# Editing a minibinder against TusC

A phenylalanine sits on a helix of TusC, a subunit of a sulfurtransferase complex from Gammaproteobacteria, with hydrophobic neighbours on one side and charged ones on the other. It is part of the surface that our 83-residue minibinder faces.

Target sequence: MDNQTQTKKQSISLIARRAPYGSGAARQTLDIAFAAAVFERPLNYIFLGDGVYQLLSKQAPEAIKNKPHGAALETLELYGIDEVYVHRNSLLQRALSEDELVCKVTLIDDCTLKELVAESIHVINL

Starting binder: SIDDELRGHNYVTSKQADEGLNMLKKMIKKEAEMRKEGKSYEEIYEYFSKEKERLEKEGKISPFSKFLMEEFLEKLAELAKEE

Every contact and outcome here reflects a structure prediction model's view of the interface, and none comes from a lab. Each trial edits the current lead, the best binder so far.

## Trial 1: F64H, F67L, F72L

On binder helix 4, F64 touches target H122 and I124, F67 target I12, R41 and H122, and F72 target F39. Would replacing all three change predicted binding?

Result: Yes, it is far weaker. No reliable pose emerges. These rings probably supply important hydrophobic surface, but their contributions cannot be separated.

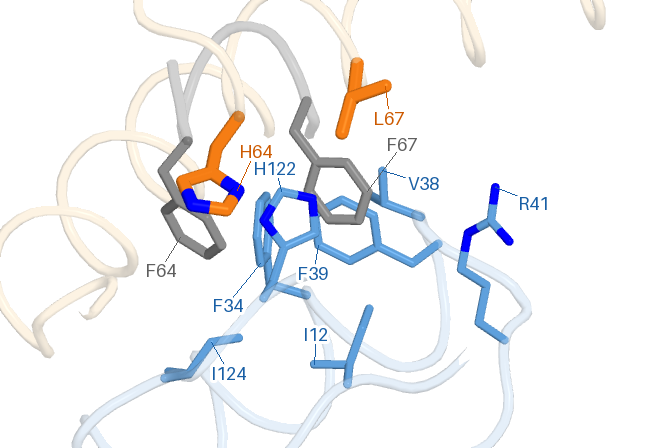
F67L and F64H near target I12, R41, H122 and I124, with old side chains gray, new ones orange and target residues blue. These views use one predicted model apiece and draw its polar contacts as dashes; some don't hold up in repeat predictions, and the text doesn't count them.

## Trial 2: D18T

D18, on binder helix 2, hydrogen bonds to target Q28. What does threonine mean for binding?

Result: Enhanced predicted binding, and D18T joins the current lead. T18 keeps the bond, and binder S14 gains a backbone hydrogen bond to Q28. A neutral hydroxyl may suit a spot near target D31 better than another negative charge.

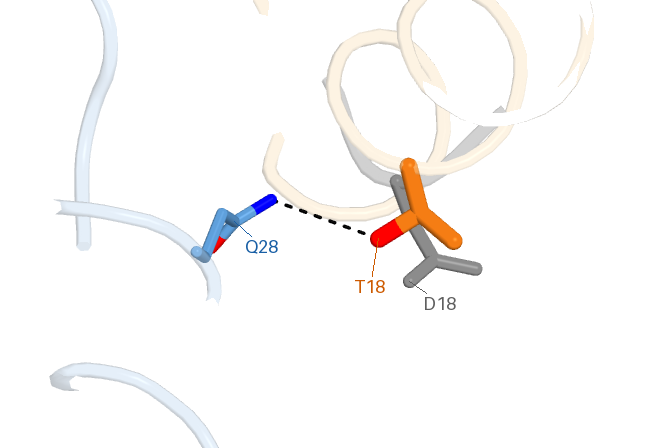
D18T beside target Q28.

## Trial 3: E71D

E71, on binder helix 4, rests against target F39 and forms a salt bridge with target R41. Gain, loss or no change from shortening it?

Result: A predicted loss. D71 keeps both interactions, so local contacts do not explain it. Elsewhere, binder V12 loses a backbone hydrogen bond to target N125.

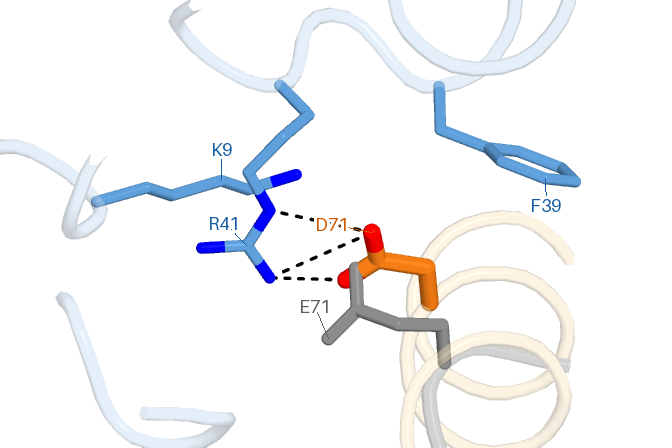
E71D with target K9, F39 and R41.

## Trial 4: L6F

L6, on binder helix 1, lies against target L113 and V117. Would phenylalanine bind any differently?

Result: Yes, more weakly in the prediction. F6 keeps both partners and adds target I15, but binder V12 loses its backbone bond to target N125. The bulkier ring may nudge the neighbouring loop.

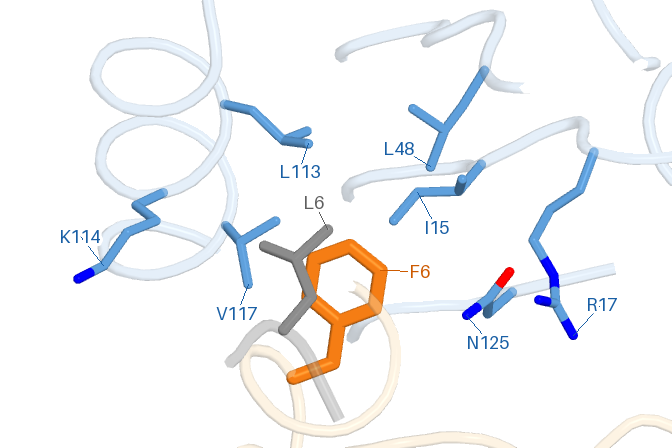
L6F among target I15, L113, V117 and N125.

## Trial 5: E5D, L24F, F64L

Binder E5 (helix 1) pairs with target K114, L24 (helix 2) touches target F39, and F64 meets target H122 and I124. How does binding respond to these edits?

Result: Predicted binding is reduced. D5 keeps its salt bridge, F24 adds target A35, and L64 moves to target I32 as the pose shifts. No single edit can be blamed.

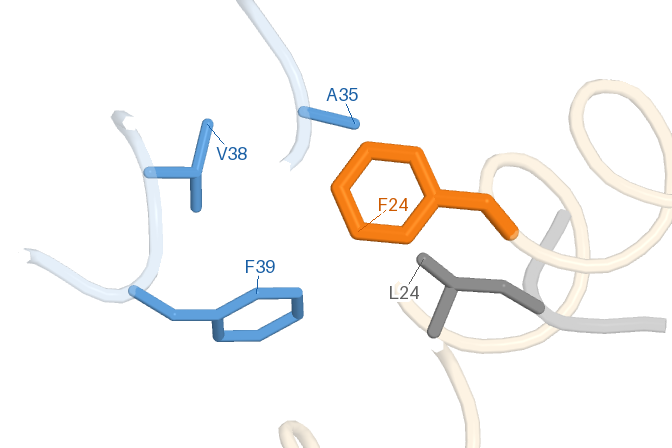
L24F beside target A35, V38 and F39.

## Trial 6: L6A

Binder L6 contacts target L113 and V117. Gain, loss or no change from trimming it to alanine?

Result: A predicted loss. A6 only grazes V117. Since phenylalanine also does worse, this hydrophobic patch seems to prefer leucine's intermediate size and shape.

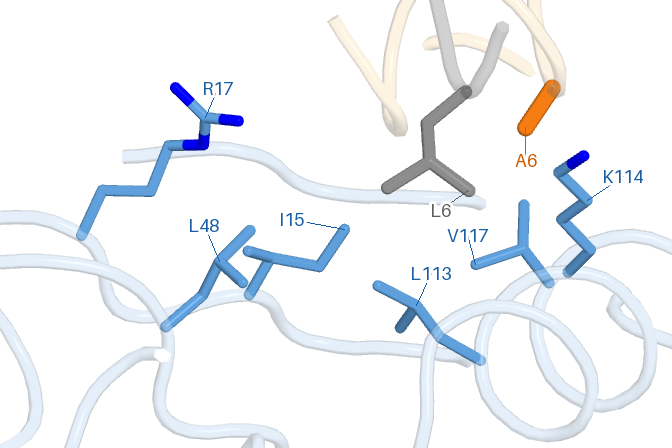
L6A among target I15, L113 and V117.

## Trial 7: I2N, L6F, L21V

On binder helix 1, I2 touches target D110, L113 and K114, and L6 target L113 and V117. On helix 2, L21 meets target D31 and I32. Would these edits alter predicted binding?

Result: Yes, it weakens. N2 has no lasting contact and V21 loses I32, although F6 adds target I15 and R17. L6F is already unfavorable alone, so the cost of the others is unclear.

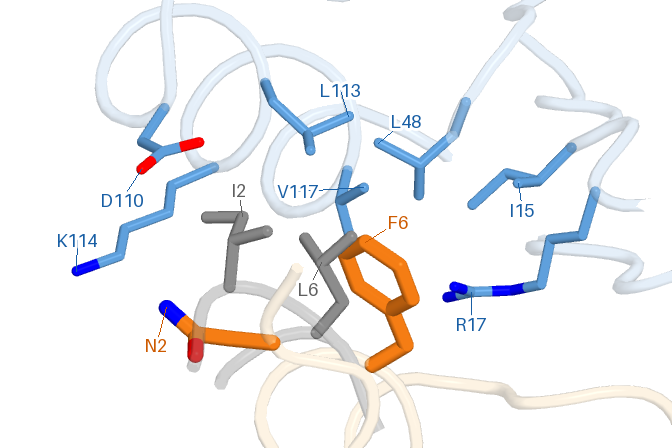
L6F and I2N near target I15, D110, L113 and V117.

## Trial 8: N10V

In the binder loop after helix 1, N10 touches target I121 and hydrogen bonds to the backbones of target S120 and V123. What follows from valine here?

Result: Reduced predicted binding. V10 merely brushes target V123 and N125. Its side chain cannot hydrogen bond, which may loosen the loop.

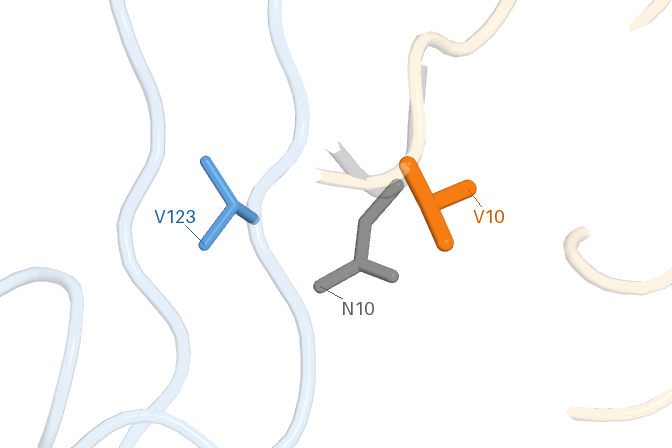
N10V near target V123, with the old binder overlaid on the new pose.

## Trial 9: L68Q

L68, on binder helix 4, makes only glancing contact with target F39. Gain, loss or no change from glutamine?

Result: A large predicted loss. Q68 has no consistent target contact, but so small a change hardly explains the drop. Leucine may support the binder's own hydrophobic core, where a polar amide would fit poorly.

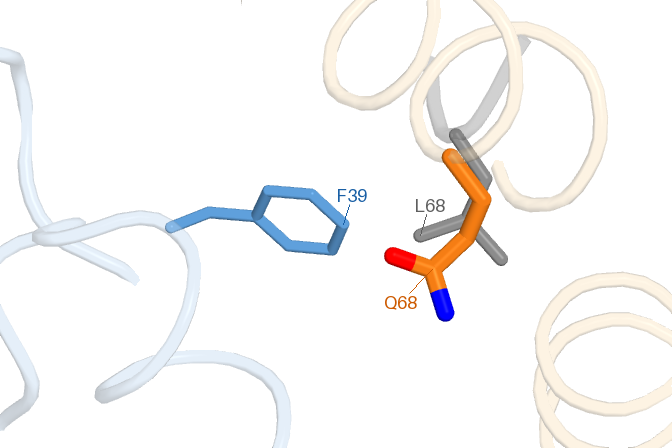
L68Q beside target F39.

## Trial 10: D3E, N10I, F72I

Binder D3 (helix 1) pairs with target R17, N10 engages target S120, I121 and V123, and F72 skims target F39. Would this variant bind differently?

Result: Yes, more weakly as modelled. E3 keeps the salt bridge, I10 makes backbone bonds with target V123 and N125, and I72 meets F39. However, the pose shifts and binder V12 loses its bond to V123, possibly offsetting those contacts.

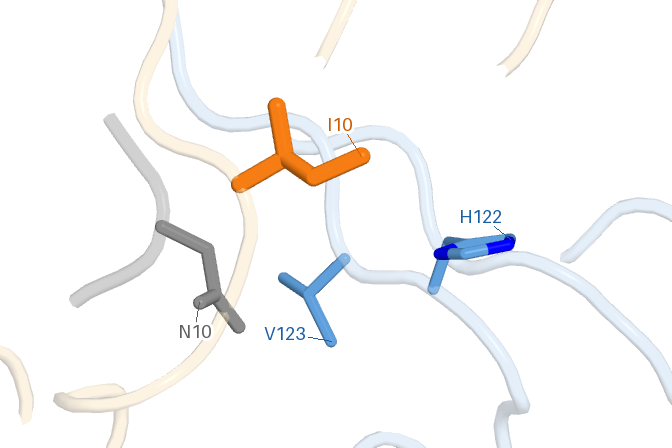
N10I near target H122 and V123, with the old binder overlaid on the new pose.

## Trial 11: Y11V, P63Q, E71L

Binder loop residue Y11 hydrogen bonds to target R17 and touches target V123 and N125. On helix 4, P63 grazes target H122, and E71 engages target F39 and R41. What do these edits do to binding?

Result: They reduce it in the prediction. V11 retains only N125, Q63 finds no stable partner, and L71 touches both neighbours without the salt bridge. The lost polar interactions may contribute.

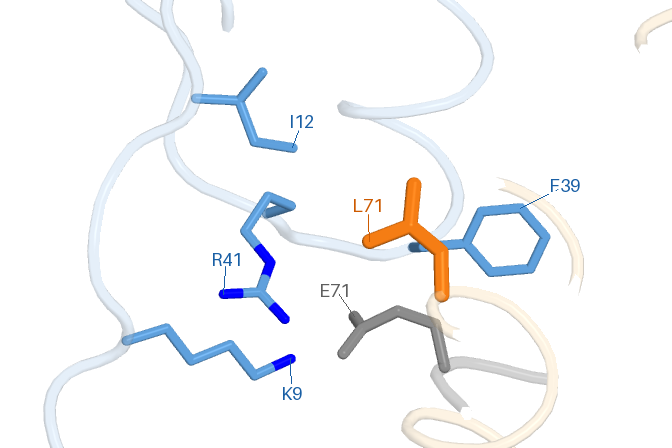
E71L with target K9, I12, F39 and R41.

## Trial 12: Y11F, V12A, F72Y

Binder Y11 contacts target R17, V123 and N125. Beside it, V12 lies across target H122, V123 and I124, with backbone bonds to V123 and N125, while F72 skims target F39. Gain, loss or no change?

Result: A large predicted gain, and all three edits enter the current lead. F11 takes over the H122 and I124 contacts and the V123 backbone bond, A12 just reaches target L126, and Y72 settles against F39. The loop appears to slide by one residue along the target strand, putting an aromatic ring where valine was. Credit belongs to the combination.

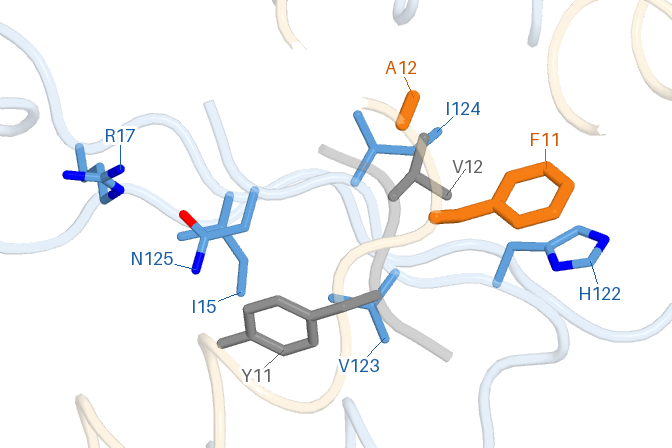
Y11F and V12A along target H122, V123, I124 and N125.

## Trial 13: S14V

S14, on binder helix 2, makes backbone and side-chain hydrogen bonds to target Q28. Would valine change predicted binding?

Result: Yes, it is weaker. V14 loses both bonds and only brushes target Q28 and L126. A small hydroxyl probably suits the glutamine's amide better than a branched hydrocarbon does.

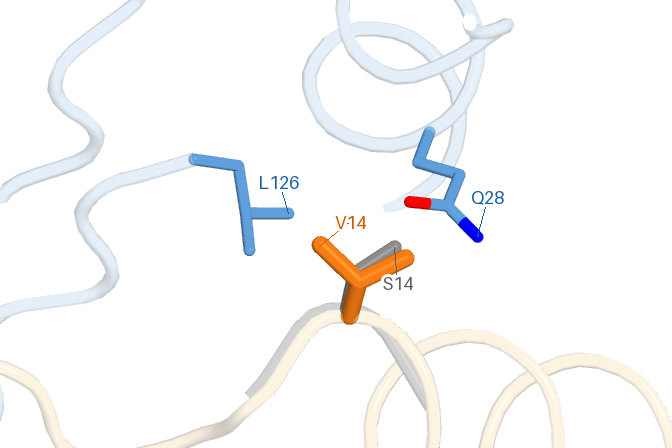
S14V near target Q28 and L126.

## Trial 14: A12V, S14A, Y72L

Binder A12 grazes target L126, S14 bonds to target Q28, and Y72 leans on target F39. What is the combined effect of changing them?

Result: Greatly reduced predicted binding. The pose shifts, V12 reclaims target H122, V123 and I124, and binder F11 moves to target V123 and N125. A14 keeps only the backbone bond, and L72 still meets F39. Valine may pull the loop into its earlier alignment, though this trial does not isolate it.

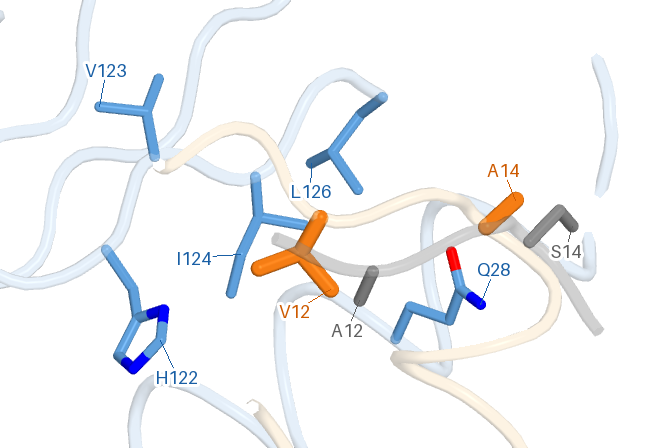
A12V and S14A near target Q28, H122, V123 and I124.

## Trial 15: Y72R

Binder Y72 sets its ring against target F39. Gain, loss or no change from arginine?

Result: A predicted loss. R72 still reaches F39, but binder F11 loses target I124 and binder F67 loses target R41. A flexible, charged chain may support this region less well than tyrosine.

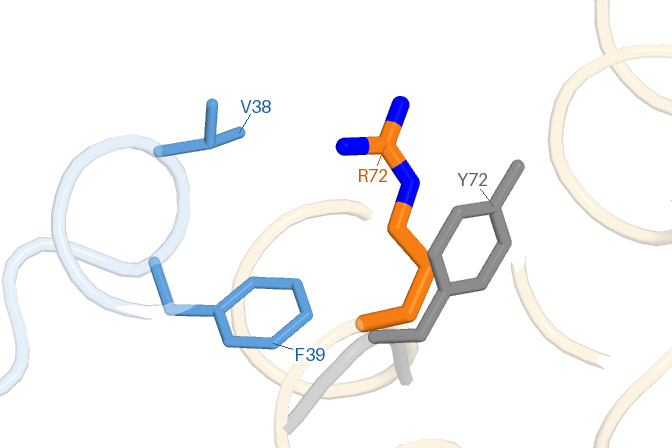
Y72R beside target V38 and F39.

## Trial 16: I2M, L6A, R7E

On binder helix 1, I2 touches target D110, L113 and K114, L6 meets target I15, L113 and V117, and R7 sits near the similarly charged target R17. Would these edits make a difference?

Result: Yes, predicted binding is much weaker. M2 keeps its partners and E7 forms a salt bridge with R17, but A6 makes only faint contacts. The new charge pair apparently cannot replace leucine's packing, consistent with the loss from L6A alone.

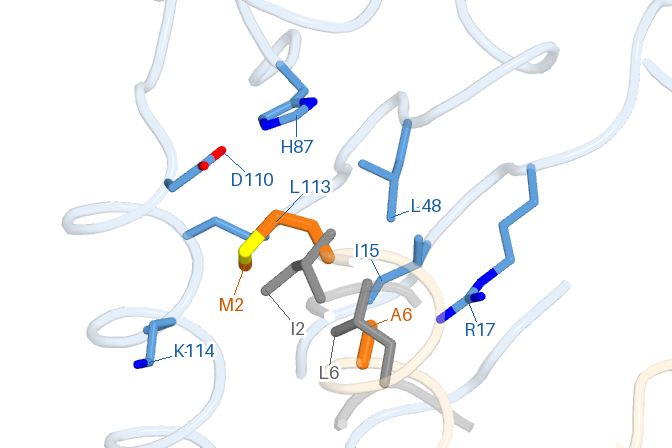
I2M and L6A among target I15, R17, D110, L113 and K114.

## Trial 17: F11E

Binder F11 covers target H122 and I124 and pairs its backbone with target V123. How does glutamate affect binding?

Result: Predicted binding falls sharply. E11 scarcely reaches V123, and binder N10 loses its hydrogen bond to the backbone of target N125. A carboxylate is probably a poor substitute for a ring that anchors the loop.

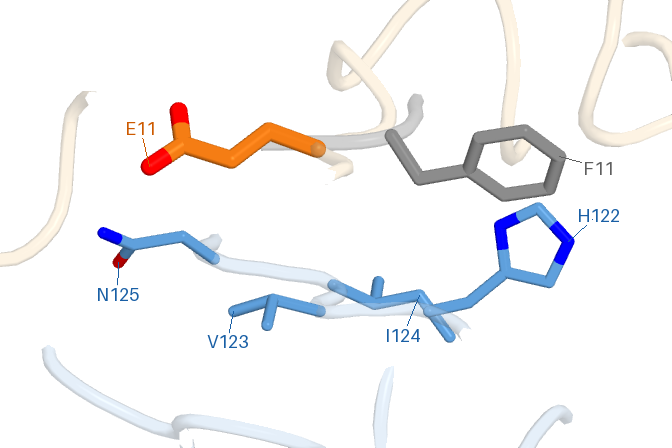
F11E along target H122, V123, I124 and N125.

## Trial 18: I2Y, S14A, L21V

Binder I2 touches target D110, L113 and K114, S14 bonds to target Q28, and L21 meets target D31 and I32. Gain, loss or no change?

Result: A predicted loss. Y2 gives up D110, A14 loses the Q28 bonds, and V21 trades I32 for target F34. Any of these could contribute.

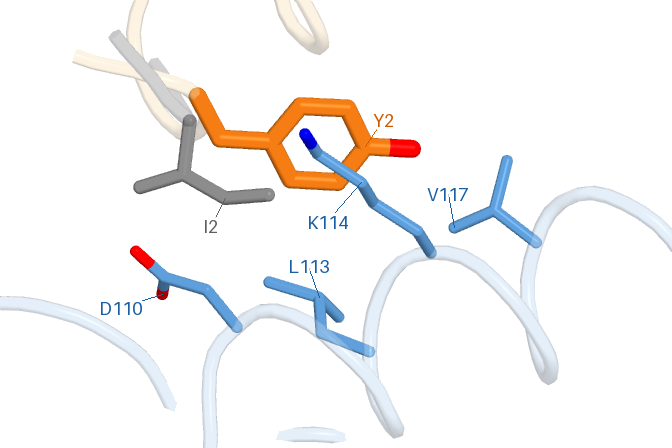
I2Y near target D110, L113, K114 and V117.

## The final design: D18T, Y11F, V12A, F72Y

The best design comes from trial 12. It is predicted to bind far better than the start, with a confidently modelled interface.

Final binder: SIDDELRGHNFATSKQATEGLNMLKKMIKKEAEMRKEGKSYEEIYEYFSKEKERLEKEGKISPFSKFLMEEYLEKLAELAKEE

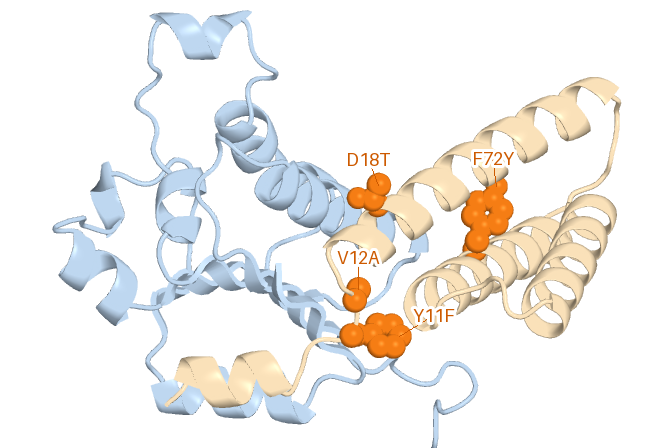
The final complex, with the target pale blue, the binder pale orange and side chains that differ from the start as orange spheres.

## What TusC wants from a binder

Along the target strand from H122 to N125, the predictions favor a loop that combines backbone pairing with aromatic packing. Binder F11 does both, with N10 hydrogen bonding beside it and a small A12 that probably permits this alignment.

On binder helix 1, they favor leucine at position 6 against target I15, L113 and V117. On helix 2, they favor small, neutral hydrogen bonders, S14 and T18, facing target Q28. On helix 4, the preferred design places aromatic F64 and F67 on target I32, I124, I12 and H122, sets Y72 against target F39, and pairs a full-length glutamate, E71, with target R41.

The predictions argue against glutamate at binder position 11, arginine at 72, valine at 14, resizing L6, and stripping helix 4 of its three interface phenyl rings. They also favor keeping leucine at position 68, where a polar replacement is costly even though the residue hardly meets the target.